The target was a putative SegE-like endonuclease from Enterobacterales, a protein containing a GIY-YIG domain. The site on it combined an acidic helical stretch, a patch of aromatic and aliphatic side chains, and a neighbouring loop.

Target sequence, possibly one domain of the protein: MIWNIFYPDEFSIDDVYENAAFVYMIQFTNTNEYYFGVKQVYKALKDVSKLTQQTRESNWLEYISSSKSVKERIQAGEPFRKTILWMFPTLQQASNLETALISIFGTHPLNINQAIMTKQRLKKDNGYQFSVLQRIMGDLS

Starting design, a helical minibinder of 82 residues: QPASRAEIERQLREVERHELALAEAMARGASLDELRAAFRKFMRQVRKLARVLGDEELLALAREIAREFFIYLRELERRRSQ

Computed backbone of the complex, before any changes:
């Protein structure tokens, strides 16, 4: 299964390598159930400014989810789509967006995220993360 | 529908043109923003060619090239900031 790009005018798939992490969505196309997650592009790299020739790529290309239930449904053959929503130079930014999306959508009947498991410092970025959240929230609603 | 030979040849020439433009920008020490933009134009042409050919191996090569390029770009950024 290939990653879809939610905003193809903003990103191509190759742009992941300019970033530390991305926020993604899994959607089961038979039930319309959906799941939000975060994935690091590089092993043990939380900030792309620290990228070096020794940095190793993660399994992001093949990655499905950390959720056992999502993985089991996919292994059972349920049709699904996986989509990159946004890419960030730091894992913190990606985690903040994931947390916000789960907080907004997590009690919707079709959302299958089960918990919000993060504690994050909030770093000001002149409204960038806020504007990204507003855009995604509107387009997913 | 399979692409015509003429269309494939056009796409190959576009890839080559953008590859040369990127190489020239690198050789003259262009700004990081200019290098990034040139690389994205080149990669768009590579992906377009791969789609025309239905070539998954070319898409895999494109991803490897992108990873190496952004590693290089970060190293270049660090050297220039000294």
């Amino acid at each position: 299964m290939i990653w879809n790009i939610f905003y193809p005018d903003e990103f191509s798939i190759d742009d992941v390598y300019e970033n530390a992490a991305f926020v993604y969505m899994i959607q089961f196309t038979n039930t319309n159930e959906y799941y939000f997650g975060v994935k690091q592009v590089y092993k043990a790299l939380k900030d792309v400014s620290k990228l070096t020739q020794q940095t190793r790529e993660s399994n992001w290309l093949e990655y499905i989810s950390s959720s056992k239930s999502v993985k089991e449904r996919i292994q059972a053959g349920e049709p699904f789509r996986k989509t990159i929503l946004w890419m960030f130079p730091t894992l913190q930014q990606a985690s903040n967006l994931e947390t916000a999306l789960i907080s907004i959508f997590g009690t919707h009947p079709l959302n299958i995220n089960q918990a919000i498991m993060t504690k994050q410092r909030l770093k000001k970025d002149n409204g960038y993360q806020f504007s990204v959240l507003q855009r995604i929230m509107g387009d997913l609603s | 529908q399979p692409a015509s030979r003429a269309e494939i040849e056009r796409q190959l020439r576009e890839v080559e043109r953008h590859e040369l433009a990127l190489a020239e920008a690198m050789a003259r020490g262009a700004s990081l923003d200019e290098l990034r933009a040139a690389f994205r134009k080149f990669m768009r042409q590579v992906r377009k060619l791969a789609r025309v050919l239905g070539d998954e191996e070319l898409l895999a090569l494109a991803r490897e090239i992108a990873r190496e390029f952004f590693i290089y770009l970060r190293e270049l950024e660090r050297r220039r900031s000294q």

The binder met this site with helices 2 and 3. Each round altered the parent sequence, meaning the best design up to that point. All structures and binding outcomes here were computed, not measured.

Round 1 tried R36K/R40V in helix 2. The binder's Arg36 had formed a salt bridge with target Glu18, while Arg40 paired with target Asp15 and Glu18. With these changes installed, the design was predicted to be a far inferior binder. It could not be placed reliably on the target. Losing a positive charge beside these acids was a plausible cause, though neither change was tested alone.

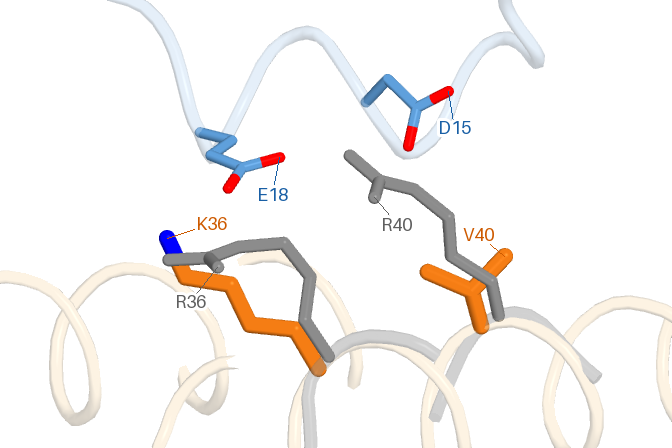
R36K/R40V overlaid on the earlier pose, with old side chains gray, new ones orange, and target Asp15 and Glu18 blue. Only one of the repeated predictions is pictured each time, with dashes for its possible hydrogen bonds; the text follows the consensus of the predictions, so the two can differ.

Round 2 made R47T in helix 2, where the arginine had hydrogen-bonded to target Ser12 and paired with target Asp14. The variant was expected to fall far short of the parent sequence. No dependable binding arrangement emerged, probably because threonine has neither the reach nor the charge for that salt bridge.

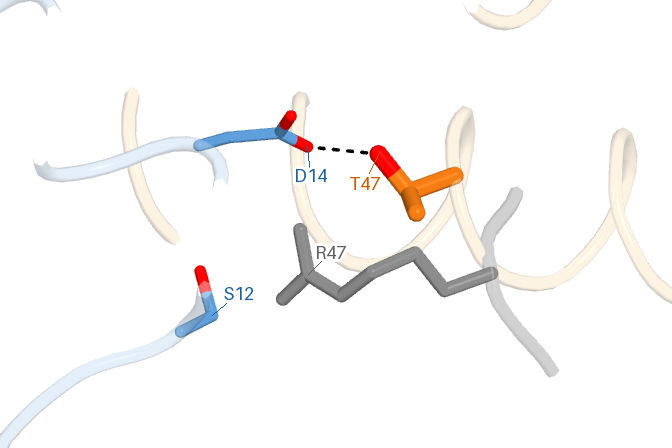
R47T beside target Ser12 and Asp14.

Round 3 introduced R78Q in helix 3, replacing an arginine that hydrogen-bonded to the backbone of target Ser49 and Leu51. Modelled binding moved sharply downward, and the binder's placement became uncertain. Glutamine can also donate hydrogen bonds, but being shorter and neutral, it may have served this loop poorly.

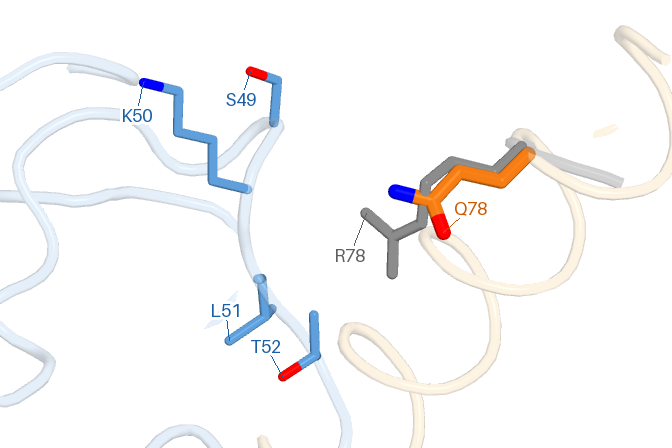
R78Q overlaid on the earlier pose, beside target Ser49 through Thr52.

Round 4 brought R63P to helix 3, where the arginine had rested against target Tyr17 and Leu61. The binder's predicted grip loosened. Proline kept Tyr17 but lost Leu61, and other contacts shifted: binder Met43 met target Asp14, for instance, while binder Arg40 lost its salt bridge to target Glu18. Proline's tendency to distort helices could explain such widespread effects.

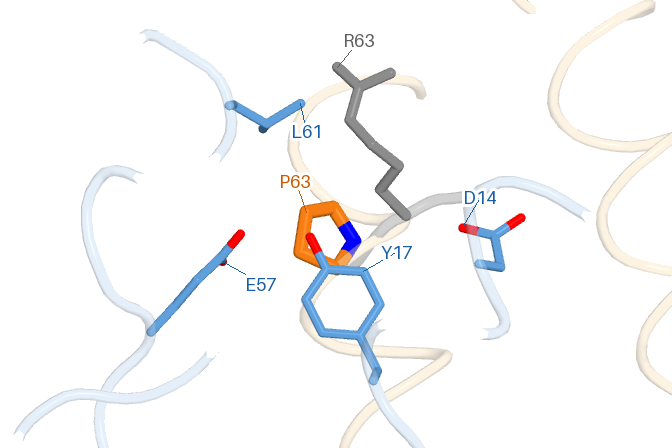
R63P among target Asp14, Tyr17, Glu57 and Leu61.

Round 5 tested R36K/R40K, again replacing the arginines facing target Asp15 and Glu18. The computed result was a gain in binding, and both changes were carried forward. Each lysine formed a salt bridge with Glu18, so the contacts showed nothing new to explain the gain. Still, this variant differed from that of round 1 only at binder position 40, where lysine evidently suited the acidic surface far better than valine.

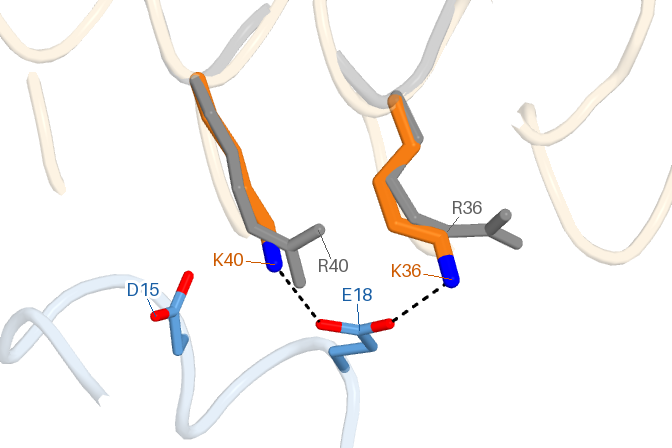
R36K/R40K beside target Asp15 and Glu18.

Round 6 made A66H in helix 3, where the small alanine had sat against target Asp14. With histidine installed, the design was predicted to be a much poorer binder. The new residue touched target Asp14 and Tyr17 and hydrogen-bonded to Glu18 and the Asp14 backbone. However, binder Arg67 lost its packing against target Glu57, as did binder Arg74 against target Val48. The larger ring may have made its own contacts at the expense of the overall fit.

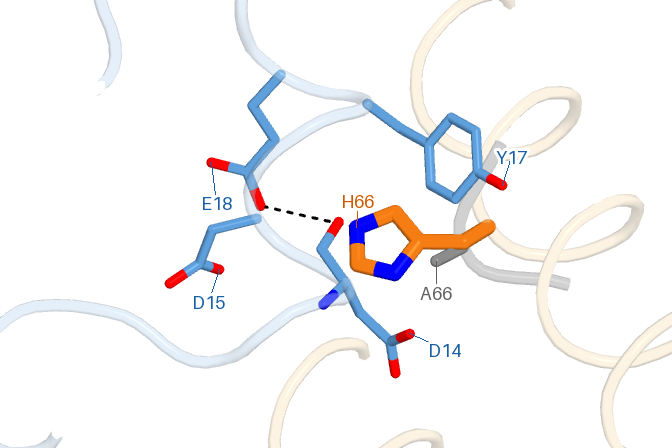
A66H among target Asp14, Asp15, Tyr17 and Glu18.

Round 7 tried R63L, replacing an arginine that now lay against target Tyr17, Trp60 and Leu61. The variant was expected to surpass the parent sequence in binding, and it took over that role. Leucine nestled among target Ile13, Asp14, Tyr17 and Leu61. This largely hydrophobic patch probably preferred a nonpolar side chain that also sits comfortably in a helix.

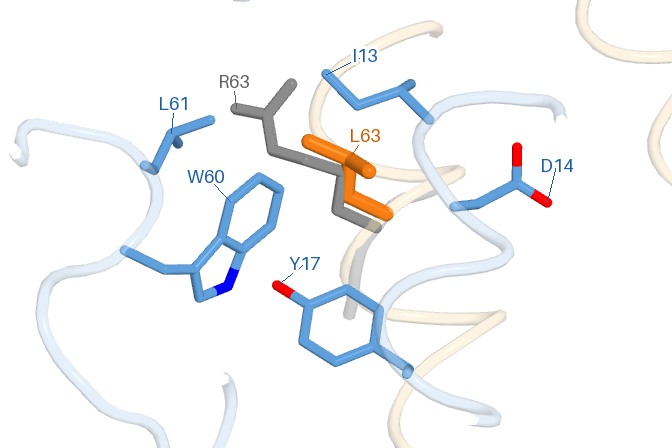
R63L among target Ile13, Asp14, Tyr17, Trp60 and Leu61.

Round 8 applied L63T to the leucine in that same patch. Binding, as modelled, dropped steeply, and no convincing complex was found. Threonine is smaller, more polar and less suited to helices, so it likely covered the hydrophobic surface poorly.

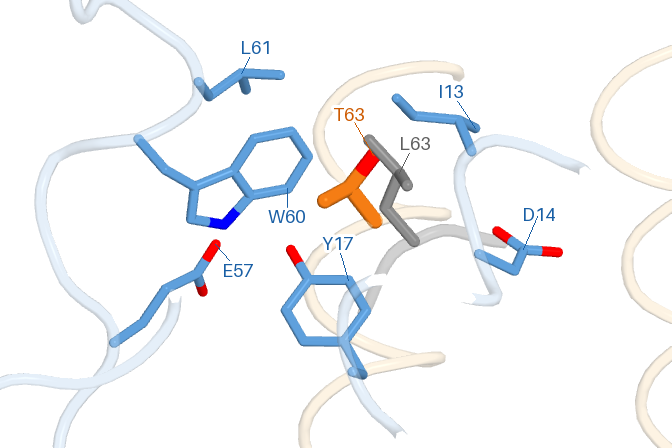
L63T with nearby target residues, including Ile13, Tyr17 and Leu61.

Round 9 combined K40M/R78M. Binder Lys40 had paired with target Glu18 and, in this comparison, Asp15, while binder Arg78 held the backbone of target Ser49 and Leu51. The predicted grip was greatly weakened, leaving no trustworthy placement. Methionine has length but neither charge nor a side-chain hydrogen-bond donor, so either change could have been responsible.

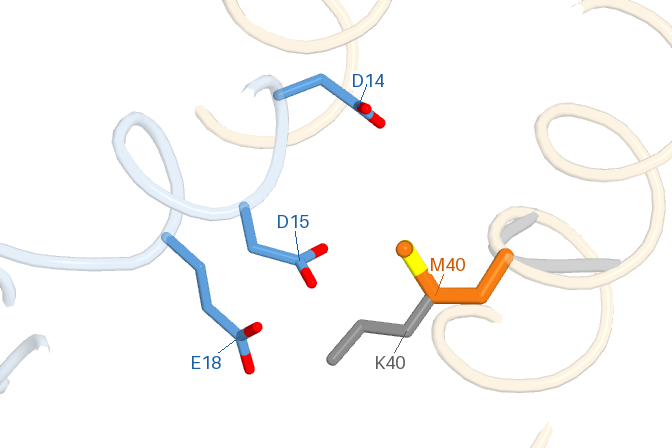
K40M overlaid on the earlier pose, near target Asp14, Asp15 and Glu18.

Round 10 made R67L in helix 3. The arginine had lain against target Tyr17 and formed a salt bridge with target Glu57. The computed result was a large loss of binding, with the binder's position unresolved. Leucine had suited binder position 63, but here it presumably could not replace the charge pairing.

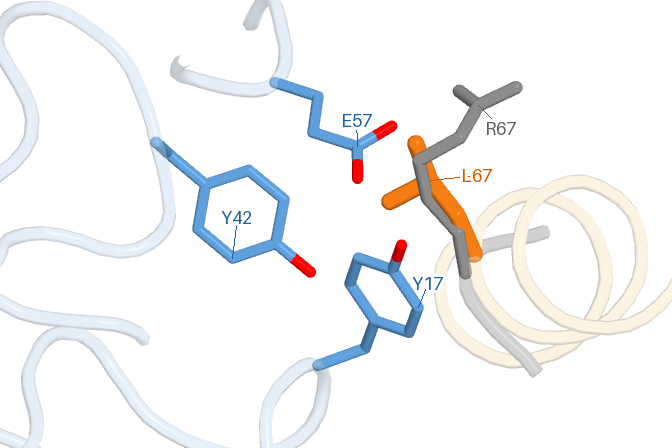
R67L beside target Tyr17, Tyr42 and Glu57.

Round 11 introduced F70Y in helix 3, where phenylalanine had pressed against target Tyr17 and Glu18. With tyrosine in place, the design was predicted to be a superior binder and became the parent sequence. The ring kept the same partners. Its hydroxyl may have suited the polar surroundings, but no new hydrogen bond appeared to account for the gain.

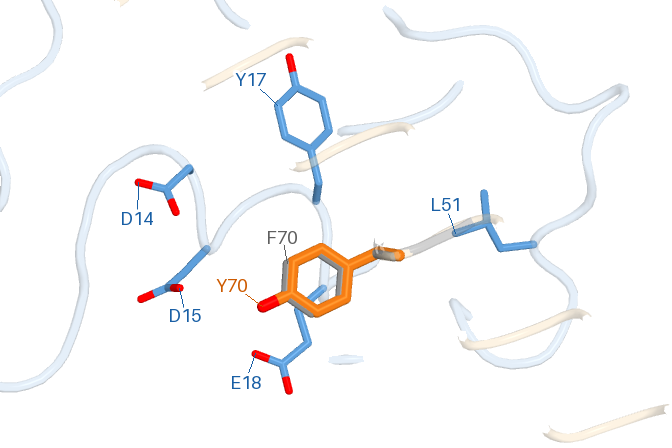
F70Y with nearby target residues, including Tyr17 and Glu18.

Round 12 tested R74K in helix 3, where arginine had run along target Val48, Ser49 and Leu51. The variant was expected to roughly equal the parent sequence in binding and was not kept. Lysine retained Val48 and Leu51, suggesting that either long side chain could supply the packing.

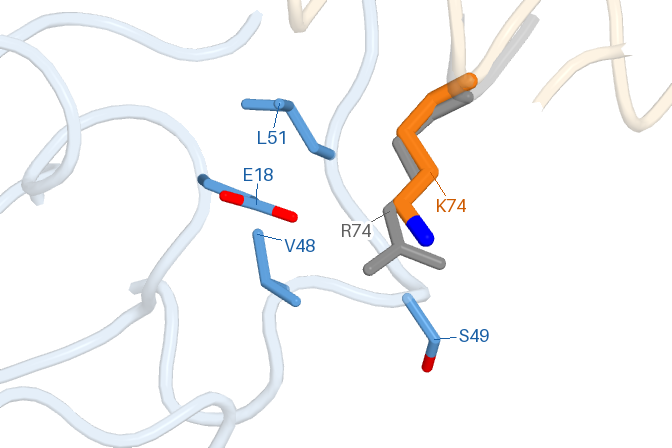
R74K near target Glu18, Val48, Ser49 and Leu51.

Round 13 made I8V in helix 1, at a position with no consistent target contact. Modelled binding moved neither clearly up nor down, so isoleucine stayed. Valine also sat away from the target, and the binder apparently tolerated the small trim.

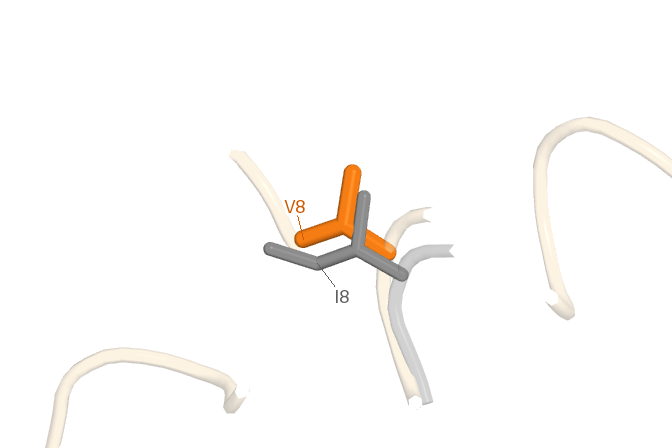
I8V, with no target residue close enough to show.

Round 14 tried A60L, replacing a helix 3 alanine that had no regular partner on the target. The predicted grip remained about as it was, and the change was dropped. Leucine only grazed target Leu61, while binder Leu63 picked up target Trp60. These contacts were perhaps too peripheral to matter.

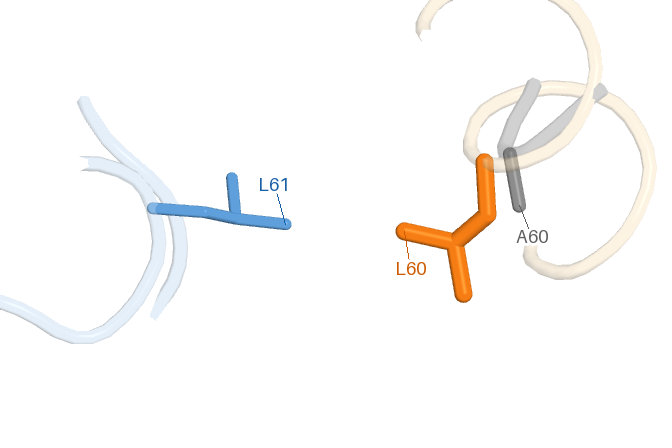
A60L beside target Leu61.

Round 15 paired Y70V/R78S. The binder's tyrosine had covered target Tyr17 and Glu18, and its arginine had bonded to the backbone of target Ser49 and Leu51. The result was a heavy loss in computed binding. Valine kept only Tyr17, and serine made no lasting contact. Gains elsewhere, including binder Leu59 against target Ile2, did not compensate. Both replacements were probably too short, though their effects could not be separated.

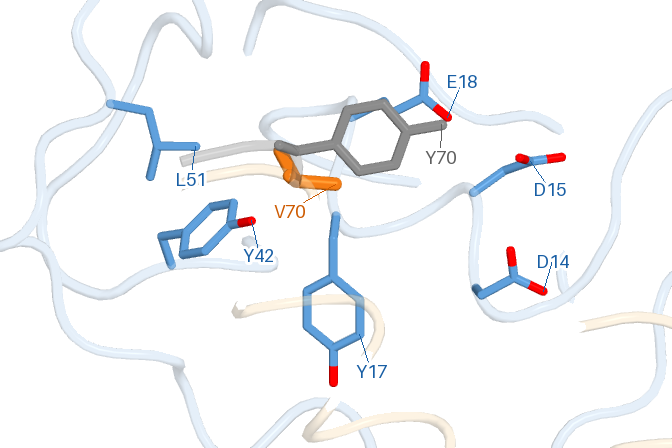
Y70V with nearby target residues, including Tyr17, Glu18 and Tyr42.

Round 16 introduced K40D, replacing the lysine paired with target Glu18. With aspartate installed, the design was predicted to be a far worse binder. It found no well-defined position, most likely because a negative charge now faced the target's own acids.

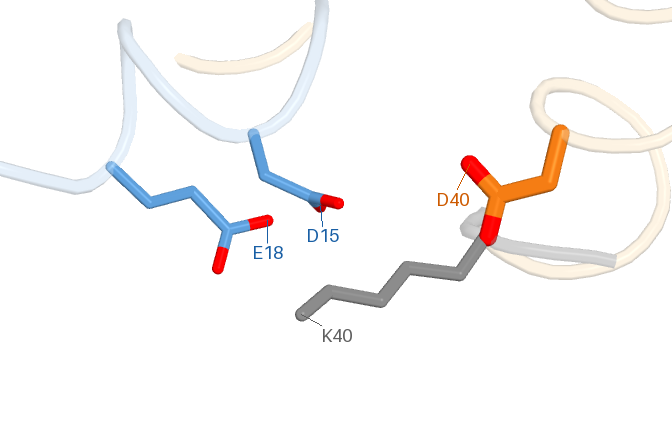
K40D beside target Asp15 and Glu18.

Round 17 made K41R in helix 2, where lysine had not consistently touched the target. The variant was expected to bind about as well as the parent sequence, which was retained. Arginine found no steady partner either, suggesting that this position lay outside the working interface.

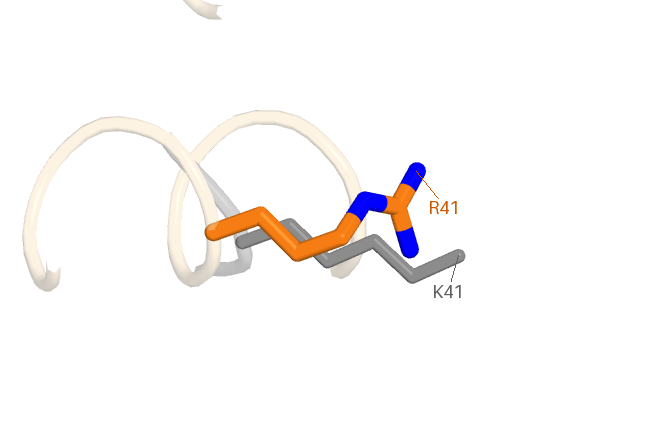
K41R, with no target residue near enough to draw.

Round 18 tested L63W/I71M in helix 3. Binder Leu63 had sat among target Ile13, Asp14, Tyr17 and Leu61, and binder Ile71 against target Leu51 and Gln53. Modelled binding fell sharply, and no reliable complex emerged. Tryptophan may have crowded its patch, or methionine may have fitted the loop less well; the pair left that open.

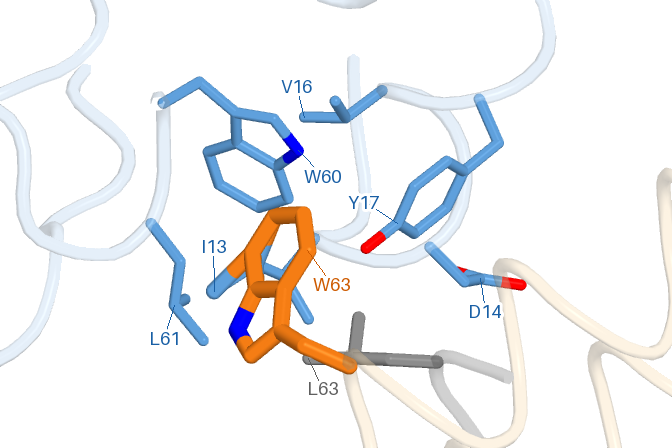
L63W with nearby target residues, including Ile13, Tyr17, Trp60 and Leu61.

Round 19 tried H18R in helix 1, where histidine had no persistent target contact. The binder's predicted grip was essentially unchanged, and the parent sequence stood. Arginine likewise failed to engage the target, so the added charge probably lay too far from the acids to help.

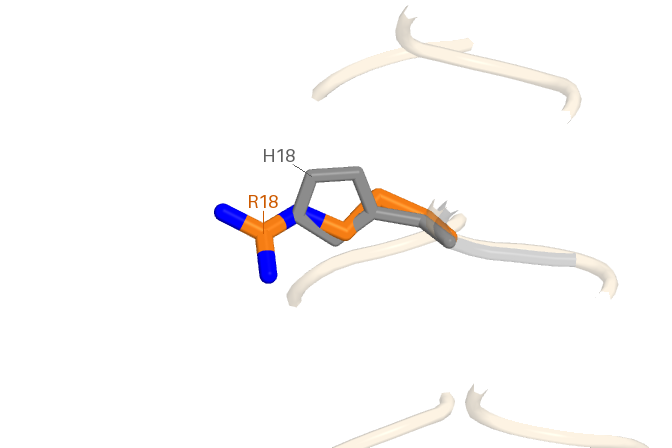
H18R, with no target residue in drawing range.

The best design overall carried R36K/R40K/R63L/F70Y and was predicted to bind far better than the starting design, with a confidently modelled interface.

Final sequence: QPASRAEIERQLREVERHELALAEAMARGASLDELKAAFKKFMRQVRKLARVLGDEELLALALEIAREFYIYLRELERRRSQ

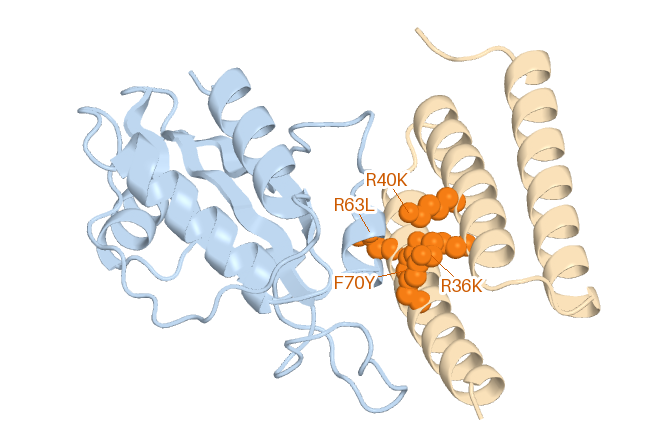
The final complex, with the target pale blue, the binder pale orange, and the R36K/R40K/R63L/F70Y side chains as orange spheres.

Taken together, the predictions favored positive charges placed directly against the target's acids: binder Lys36 and Lys40 at target Glu18, binder Arg47 at target Asp14, and binder Arg67 at target Glu57. Around target Tyr17, they favored leucine at binder position 63, tyrosine at 70 and a small alanine at 66, with binder Met43 resting on nearby target Asp14. Along the target's loop, the preferred design used its Ile71 and a long side chain at position 74, either arginine or lysine, for packing, and its Arg78 to hydrogen-bond to the backbone.

The predictions argued against removing the binder's charge at positions 47, 67 or 78, reversing it at 40, or putting proline or threonine at 63 or histidine at 66. Neutral residues at 40, tryptophan at 63, valine at 70 and methionine at 71 appeared only in unfavorable pairs, so the case against each was less certain. Changes at binder positions 8, 18, 41 and 60 made little difference. Extra contacts alone were a poor guide to predicted binding, which seemed to depend more on matching each side chain's size and charge to the surface it faced.